Engineer: This site puts acidic side chains beside greasy ones and strand backbone, and a binder has to accommodate them all. The target is an ABM domain-containing protein from Gammaproteobacteria.

Target sequence: MIIVKGSFPIKEDEQPDALALVQALASASRGERGCLAYEVYLQADAPRVIMVWQQWSNLDALEIHFGSEHVGAFLDAIPDMIDGDVTSARFDVSSMDGDPIVEEVGEIVPMVLADNIILH

Starting nanobody, numbered sequentially along its chain: DVQLVESGGGLVQPGGSLRLSCAASGDISNIDIMGWYRQAPGKQRELVATISSDLNTLYADSVKGRFTISRDNAKNTVYLQMNSLRPEDTAVYYCNARDTSNLVLPRSYWGQGTLVTVSS

Co-folded model of the target and the binder:
């Protein structure tokens, strides 16, 4: 599973229009195969900063997402609204079975490991 | 900017083969993913195949076993070998190159397209 976090600092007079664009992107992205979540947040102390939290089943799903029409439309519209550095981070999650170990008889329970998490 | 130069399209009979080529030039230091998309008249552009700089490949289900993507990193060139062509493969084929250094603002570059016609 892949988690992608993004942060969009928006020009103050563009914030409502930018939020609408990000919400449209999120809505369309939730319809994609392999999109497990696409959530939109405002930073509480700086609501001109729009944040996204994405969960993808695998790298292939994320690559297909990059080539989608709704991503293309977003990338055409958003650049003039940005005021500051857009940041992103990828988290590679290889073992996220949050369940407690259920039983030890007849079945191997996957271990959850958080190694190889990369922040950029 | 990044420039993509495509070649290899044309008219071919069903069961025939074509090889598409796409050479990338310009500011290519951050390009990781290259690939092919196609658009038939009246349809959405769809993924055909992608290849990373590490030579990891992804294929659309409709082309698996018939199409092979390859890449020459020294020449910054991607190839699509299309075998066992069918009338439904008729489309304009677009080369794509993608900078994924920012995961929420991926930048895509597109070629002009090359027409592939499969007709008896």
């Amino acid at each position: 599973m892949i988690i992608v976090k993004g942060s969009f600092p928006i020009k103050e007079d563009e914030q409502p229009d930018a939020l609408a664009l990000v919400q449209a992107l999120a809505s369309a992205s939730r319809g994609e195969r392999g999109c497990l979540a696409y959530e939109v947040y405002l930073q509480a102390d700086a609501p001109r900063v729009i944040m996204v939290w994405q969960q993808w089943s695998n790298l292939d799903a994320l690559e297909i997402h990059f080539g989608s029409e709704h991503v293309g439309a977003f990338l055409d519209a958003i650049p003039d609204m940005i005021d500051g550095d857009v940041t992103s981070a990828r988290f590679d999650v290889s073992s996220m079975d949050g369940d407690p170990i259920v039983e030890e008889v007849g079945e191997i329970v996957p271990m959850v490991l958080a190694d190889n998490i990369i922040l950029h | 900017d990044v420039q993509l130069v495509e070649s290899g399209g044309g008219l071919v009979q069903p069961g025939g083969s074509l090889r598409l080529s796409c050479a990338a030039s310009g500011d290519i230091s951050n390009i990781d993913i290259m690939g092919w998309y196609r658009q038939a008249p009246g349809k959405q552009r769809e993924l055909v195949a992608t290849i990373s700089s590490d030579l990891n490949t992804l294929y659309a289900d409709s082309v698996k076993g018939r199409f092979t993507i390859s890449r020459d990193n020294a020449k910054n060139t991607v190839y699509l070998q299309m075998n066992s062509l069918r009338p439904e493969d008729t489309a304009v084929y677009y080369c794509n190159a993608r900078d994924t250094s920012n995961l929420v603002l991926p930048r895509s570059y597109w070629g002009q397209g090359t027409l592939v016609t499969v007709s008896s």

Analyst: Every structure and outcome here is computed, and none is measured. At the start, the binder's CDR1, CDR2 and framework meet the target's helical stretch around Glu63, while CDR3 reaches from target Phe66 to the strands around Phe8 and Ser88.

Engineer: Binder Pro106, in CDR3, rests against target Phe66 and Leu75. True or false: Pro106Leu weakens binding.

Analyst: False; predicted binding improves, making this the best design so far. Leucine keeps both partners, and binder Ile33 gains Phe66 as binder Arg98 loses it. A longer, flexible hydrocarbon may fit this greasy patch better.

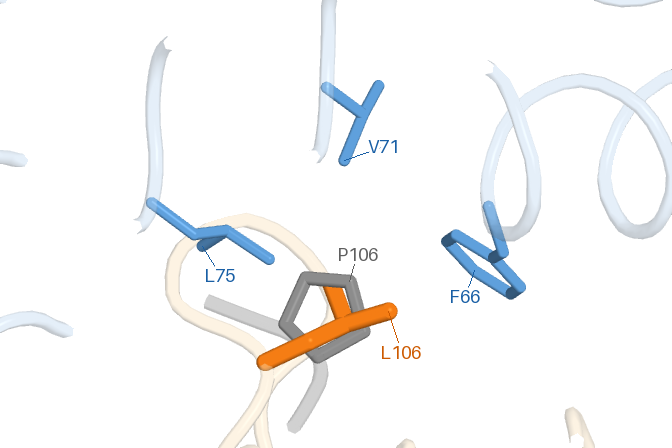
Pro106Leu beside target Phe66, Val71 and Leu75, with the old side chain gray, the new one orange and target residues blue. The close-ups each come from a single predicted structure, whose polar contacts are dashed; the text follows the consensus of the predictions, so the two can differ.

Engineer: In CDR2, Asp54 sits near target Asp60 and Glu63. In CDR3, Asn102 hydrogen-bonds to target Val86's backbone, and Leu103 touches target Val4, Phe66, Ser88 and Arg90. Would Asp54Ser, Asn102Leu and Leu103Arg together help?

Analyst: Probably not; the prediction is far worse. Ser54 hydrogen-bonds to Glu63 and Leu102 reaches Ser88 and Arg90, but Arg103 only grazes the target. The pose moves, and binder Val104 loses its strand contacts. Charge in a greasy spot could be responsible, though no substitution is isolated.

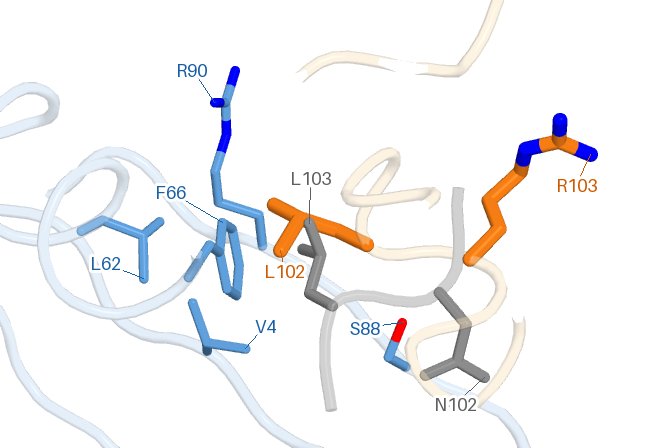
Leu103Arg and Asn102Leu near target Val4, Phe66, Ser88 and Arg90, with the old binder laid onto the new pose.

Engineer: Binder Ile33, in CDR1, leans on target Phe66. Your call on Ile33Val: keep, cut or indifferent?

Analyst: Indifferent; predicted binding is flat, so isoleucine stays. Valine still reaches Phe66, suggesting the extra carbon adds little.

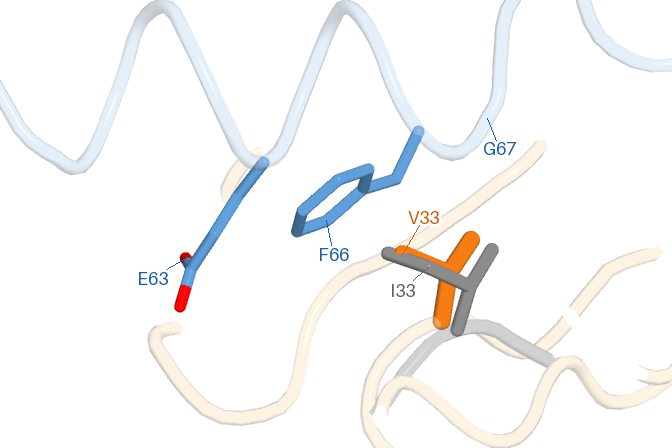
Ile33Val beside target Glu63, Phe66 and Gly67.

Engineer: Leu105, in CDR3, touches target Val86. Does Leu105Asn improve binding?

Analyst: No, predicted binding is far worse, and the binder cannot be placed reliably. Asparagine is similar in size but polar, so this position probably needs a hydrophobic side chain.

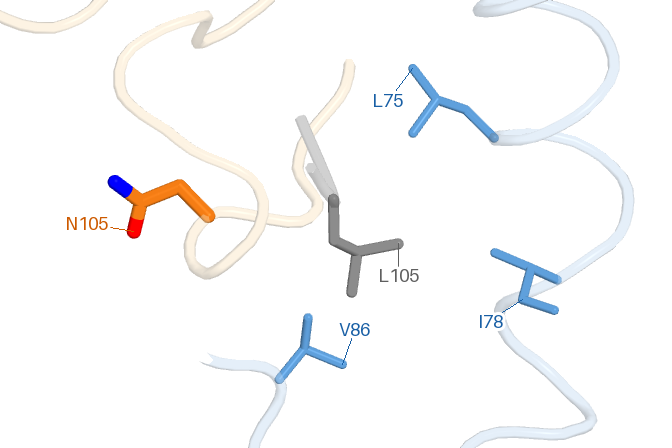
Leu105Asn near target Leu75, Ile78 and Val86, with the variant laid onto the earlier design's pose.

Engineer: Binder Asn102 has that hydrogen bond to target Val86's backbone. Is Asn102Phe a good or bad idea?

Analyst: A bad idea; expected binding drops sharply, and no trustworthy pose emerges. A phenyl ring cannot supply that bond, and its bulk may also crowd the strand.

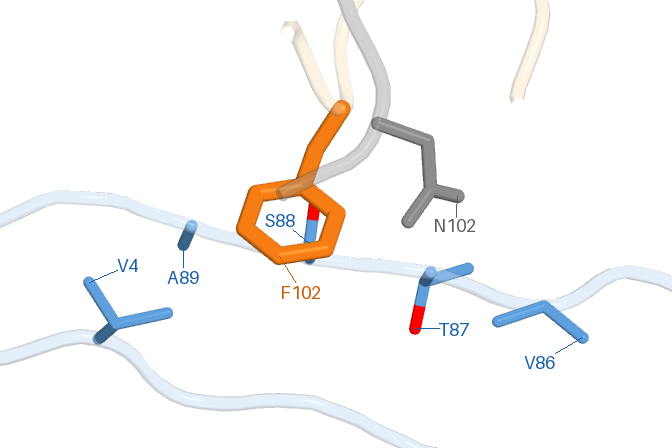
Asn102Phe near target Val86, Thr87 and Ser88, with the variant laid onto the earlier design's pose.

Engineer: Thr50, in CDR2, lies against target Gly67. True or false: Thr50Val weakens binding.

Analyst: False; predicted binding is about the same, and threonine stays. Valine keeps the Gly67 contact while neighbouring contacts reshuffle. The two have similar shapes, so the hydroxyl seems dispensable in this design.

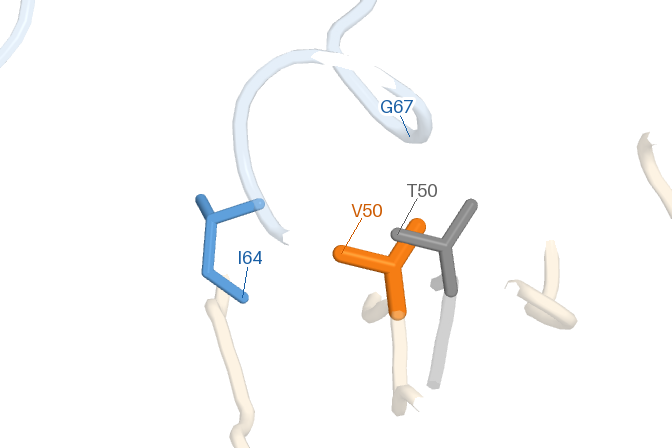
Thr50Val beside target Ile64 and Gly67.

Engineer: Binder Leu106 touches target Phe66 and Leu75. Would Leu106Phe make the binder better?

Analyst: Probably not; the prediction is worse. The ring adds target Val71, but the pose shifts. Binder Arg98 gains a salt bridge to target Glu63, while binder Ile33 loses Phe66 and framework Leu47 loses target Glu69. The extra bulk may displace the rest of the interface.

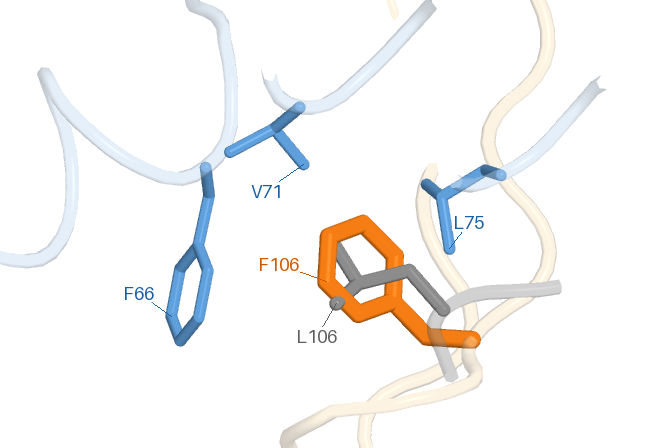
Leu106Phe beside target Phe66, Val71 and Leu75.

Engineer: Take the same leucine, against Phe66 and Leu75. Keep, cut or indifferent on Leu106Trp?

Analyst: Cut; predicted binding worsens greatly. Tryptophan also reaches Val71 and shifts the pose, with the same gains and losses. The penalty grows with ring size, suggesting there is room for leucine and little more.

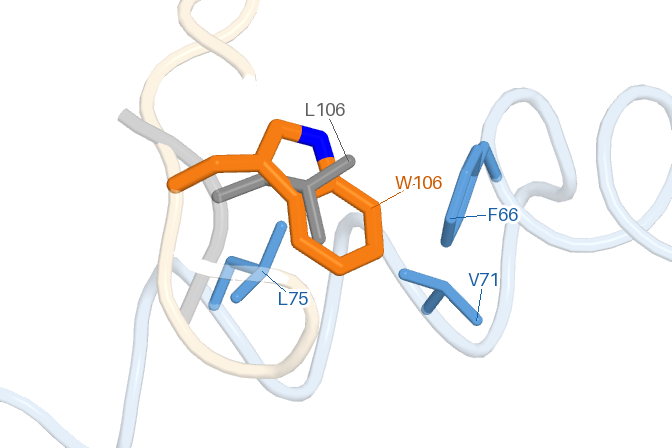
Leu106Trp beside target Phe66, Val71 and Leu75.

Engineer: Binder Asp54 touches target Glu63 and lies close to Asp60, all of them negatively charged. Does Asp54Arg improve binding?

Analyst: Yes, by a large predicted margin, and it joins Leu106 in the best design so far. Arginine forms salt bridges with Asp60 and Glu63 and lies against target Leu59. Binder Leu47 and Arg98 also gain hydrogen bonds, to target Glu69 and Ser68 respectively. Turning repulsion into attraction is the likely reason.

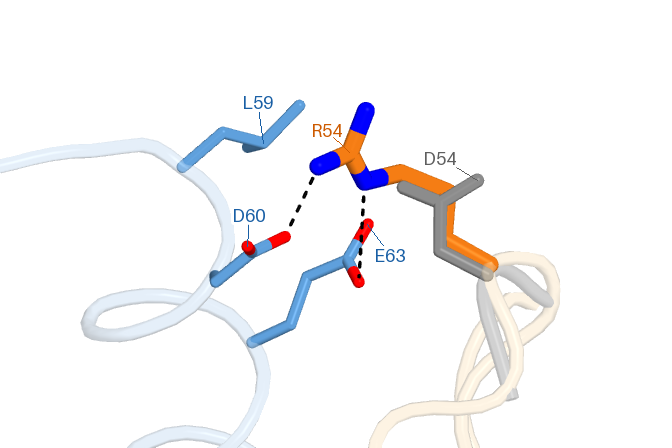
Asp54Arg beside target Leu59, Asp60 and Glu63.

Engineer: Back to binder Leu105, against target Val86. Good or bad idea: Leu105Thr?

Analyst: A bad idea; predicted affinity falls steeply. Threonine finds no lasting contact, the pose moves, and binder Asn102 loses its bond to Val86. Taken with the asparagine result, this suggests leucine's hydrocarbon helps seat the whole loop.

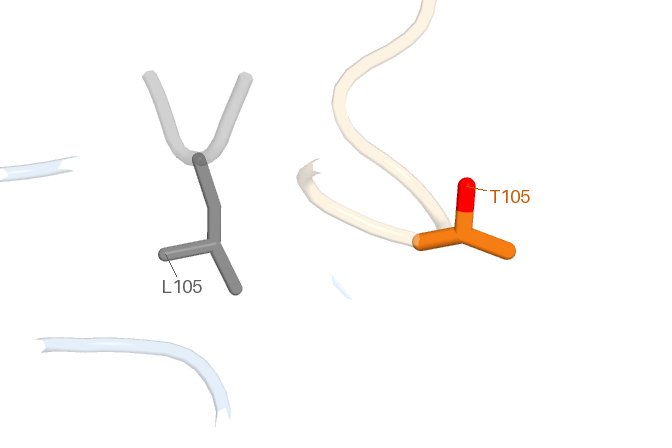
Leu105Thr, with the old binder laid onto the new pose and no target residue near enough to draw.

Engineer: In CDR3, Ser101 grazes target Ser88, Leu106 touches target Phe66 and Leu75, and Ser108 brushes Leu75. True or false: Ser101Asp, Leu106Phe and Ser108Asp together weaken binding.

Analyst: True, the variant is predicted to bind less well. Asp101 has no steady partner, Asp108 still only brushes Leu75, and Phe106 adds Val71. Hydrogen bonds to target Gly67, Ser68 and Glu69 disappear. Phe106 was unfavorable alone, so the aspartates may not be to blame.

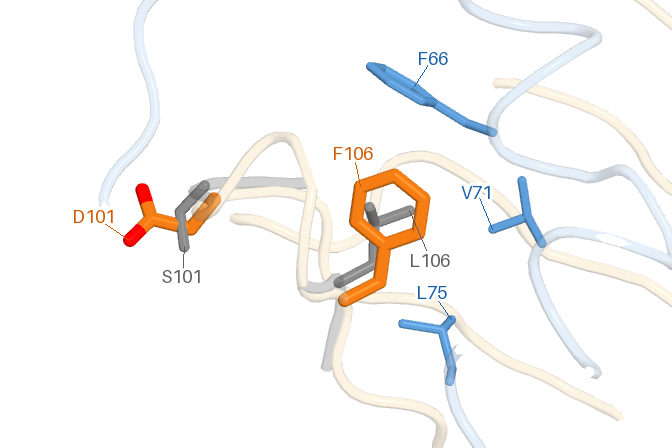
Leu106Phe and Ser101Asp, with target Phe66, Val71 and Leu75.

Engineer: Binder Leu103 touches target Val4, Phe66 and Ser88 through Arg90. Val104 covers target Gly6, Phe8 and Ser88, and Leu106 meets Phe66 and Leu75. Would Leu103Trp, Val104Pro and Leu106Pro help?

Analyst: Probably not; they look far worse in the prediction. Trp103 gains target Phe74 but leaves Val4, Ala89 and Arg90. Pro104 trades Ser88 for Val86, Pro106 loses Phe66, and binder Asn102's hydrogen bond goes. A large ring and the prolines may distort the loop, but their effects cannot be separated.

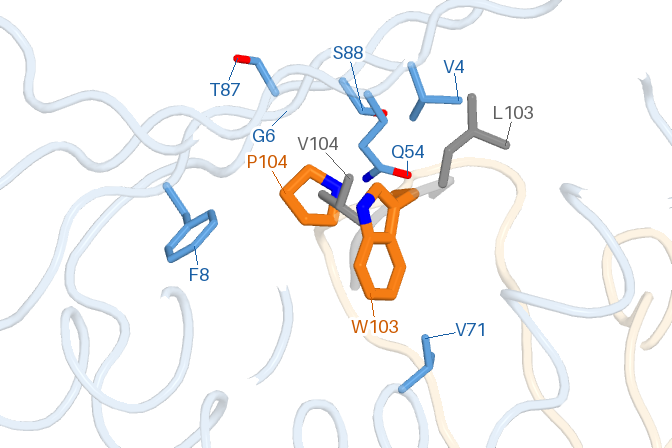
Leu103Trp and Val104Pro near target Val4, Gly6, Phe8 and Ser88.

Engineer: Asp32, in CDR1, sits near target Glu63. Binder Arg54 bridges target Asp60 and Glu63, and Ser101 grazes target Ser88. Your call on Asp32Leu, Arg54Ser and Ser101Ala?

Analyst: Cut; predicted binding worsens. Leu32 removes a like-charge pairing and touches Glu63 and Phe66, while Ala101 has no steady contact. Ser54 hydrogen-bonds to Glu63 but cannot form salt bridges. That loss plausibly outweighs any gain, though Leu32's own effect remains unknown.

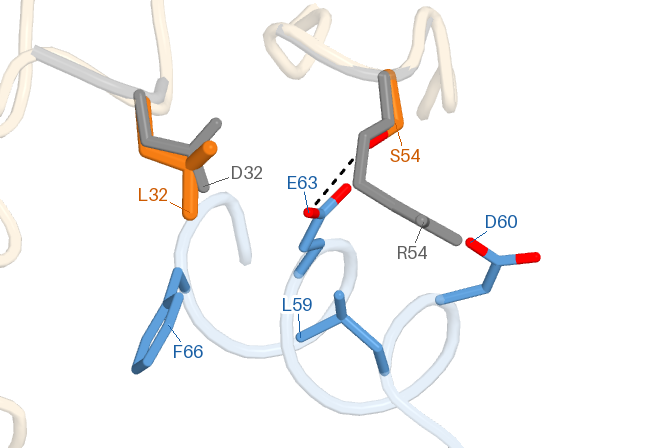
Arg54Ser and Asp32Leu beside target Leu59, Asp60, Glu63 and Phe66.

Engineer: In CDR2, Thr50 now hydrogen-bonds to target Gly67's backbone, and Leu58 touches target Ser68. Leu103 still spans Val4, Phe66 and the Ser88 strand. Do Thr50Asp, Leu58Met and Leu103Phe improve binding?

Analyst: No, predicted binding is far worse. Asp50 touches Gly67 without the hydrogen bond, Met58 keeps Ser68, and Phe103 loses Val4. These modest contact changes hardly explain so large a drop. Pressing another acid against this acidic stretch is one possible cause.

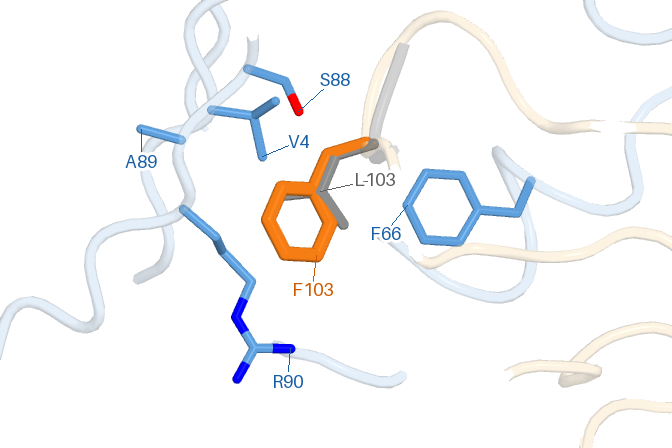
Leu103Phe beside target Val4, Phe66, Ser88, Ala89 and Arg90.

Engineer: Start from that same Leu103, with those same partners. Is Leu103Ile alone a good or bad idea?

Analyst: Neither, really; predicted binding holds steady, and leucine stays. Isoleucine keeps target Val4, Phe66, Arg90 and the backbone hydrogen bond to Ser88, though it loses Ala89. Binder Asn102 gains a bond to Ser88. Either branching pattern seems to fit at this size.

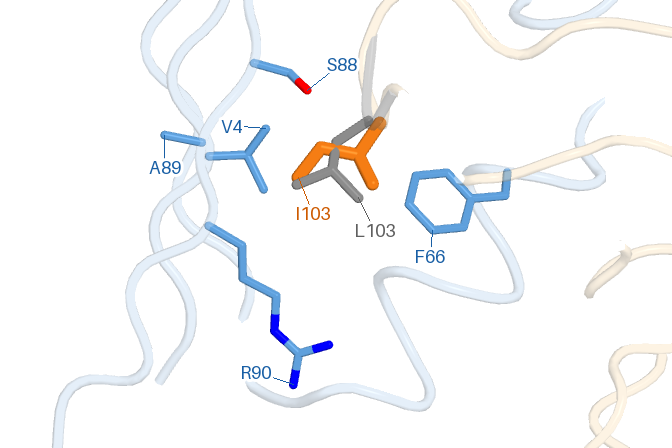
Leu103Ile beside target Val4, Phe66, Ser88, Ala89 and Arg90.

Engineer: Binder Asn102 bonds to target Val86, Leu103 lies between target Val4, Phe66 and Arg90, and Leu106 touches Phe66 and Leu75. True or false: Asn102Leu, Leu103Glu and Leu106Pro weaken binding.

Analyst: True, predicted binding is weaker. Leu102 touches Val86 and Ser88 but lacks the hydrogen bond. Glu103 bonds to Ser88 yet loses Val4, Ala89 and Arg90, and Pro106 loses Phe66. Each could contribute, and proline already looked inferior to leucine at 106.

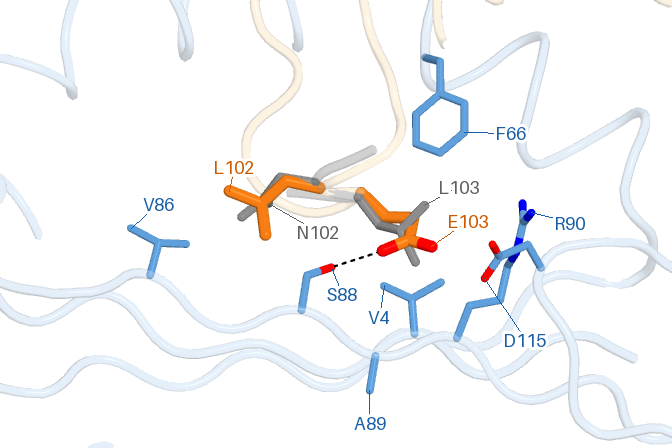
Leu103Glu and Asn102Leu near target Val4, Phe66, Val86, Ser88 and Arg90.

Engineer: Binder Ile33 touches target Phe66, Thr50 bonds to target Gly67's backbone, and Ser108 brushes target Leu75. Would Ile33Val, Thr50Ser and Ser108Gln make the binder better?

Analyst: Probably, yes; predicted binding improves, and all three carry forward. Val33 and Ser50 preserve the old contacts, and binder Leu58 gains target Ile64. Gln108 lies against Leu75 and hydrogen-bonds to target Asp76. Its longer reach is a plausible cause, especially as Ile33Val was neutral earlier, but no trial isolates it.

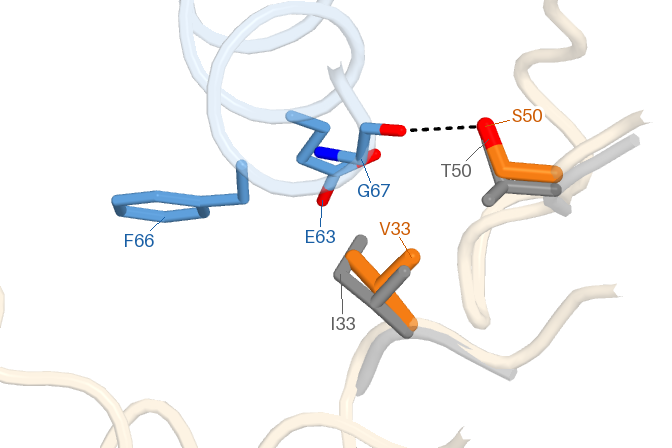
Ile33Val and Thr50Ser beside target Glu63, Phe66 and Gly67.

Engineer: Which design is best overall?

Analyst: That last one, carrying Ile33Val, Thr50Ser, Asp54Arg, Pro106Leu and Ser108Gln. It is predicted to bind far better than the start, with a confidently modelled interface.

Final sequence: DVQLVESGGGLVQPGGSLRLSCAASGDISNIDVMGWYRQAPGKQRELVASISSRLNTLYADSVKGRFTISRDNAKNTVYLQMNSLRPEDTAVYYCNARDTSNLVLLRQYWGQGTLVTVSS

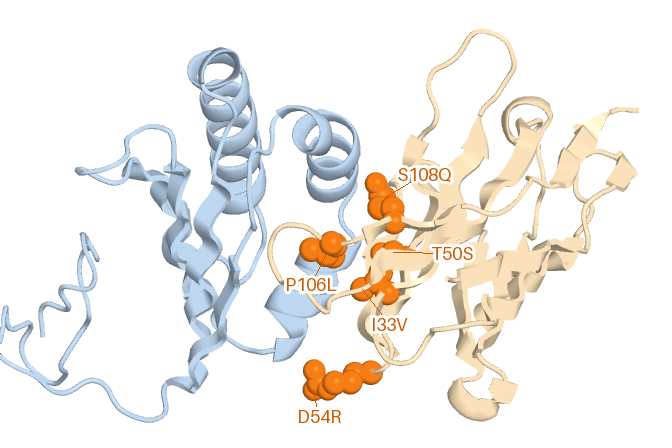
The whole final complex, with the target pale blue, the binder pale orange and side chains that differ from the start as orange spheres.

Engineer: So what does this target want from a binder?

Analyst: The predictions favor positive charge facing its acidic helix, and medium-sized hydrocarbons facing its greasy surface. Arginine at binder position 54, opposite target Asp60 and Glu63, gives the largest predicted gain.

In CDR3, they favor leucine or isoleucine at 103, leucine at 105 against target Val86, and leucine at 106 against target Phe66 and Leu75. Val104 covers target Gly6 and Phe8, though it is never varied alone. Asn102 and the backbone of 103 tie the loop to the target through hydrogen bonds.

Isoleucine or valine serves at binder position 33, and small uncharged residues suit 50. Glutamine at 108 may add a useful bond to target Asp76.

The predictions argue against an acid at 54, smaller or polar replacements for Leu105, and aromatic rings at 102 or 106. Charged or aromatic residues at 103 also look unfavorable, but only combined substitutions support that. Reaching more target residues is not enough if the side chain moves the rest of the binder out of place.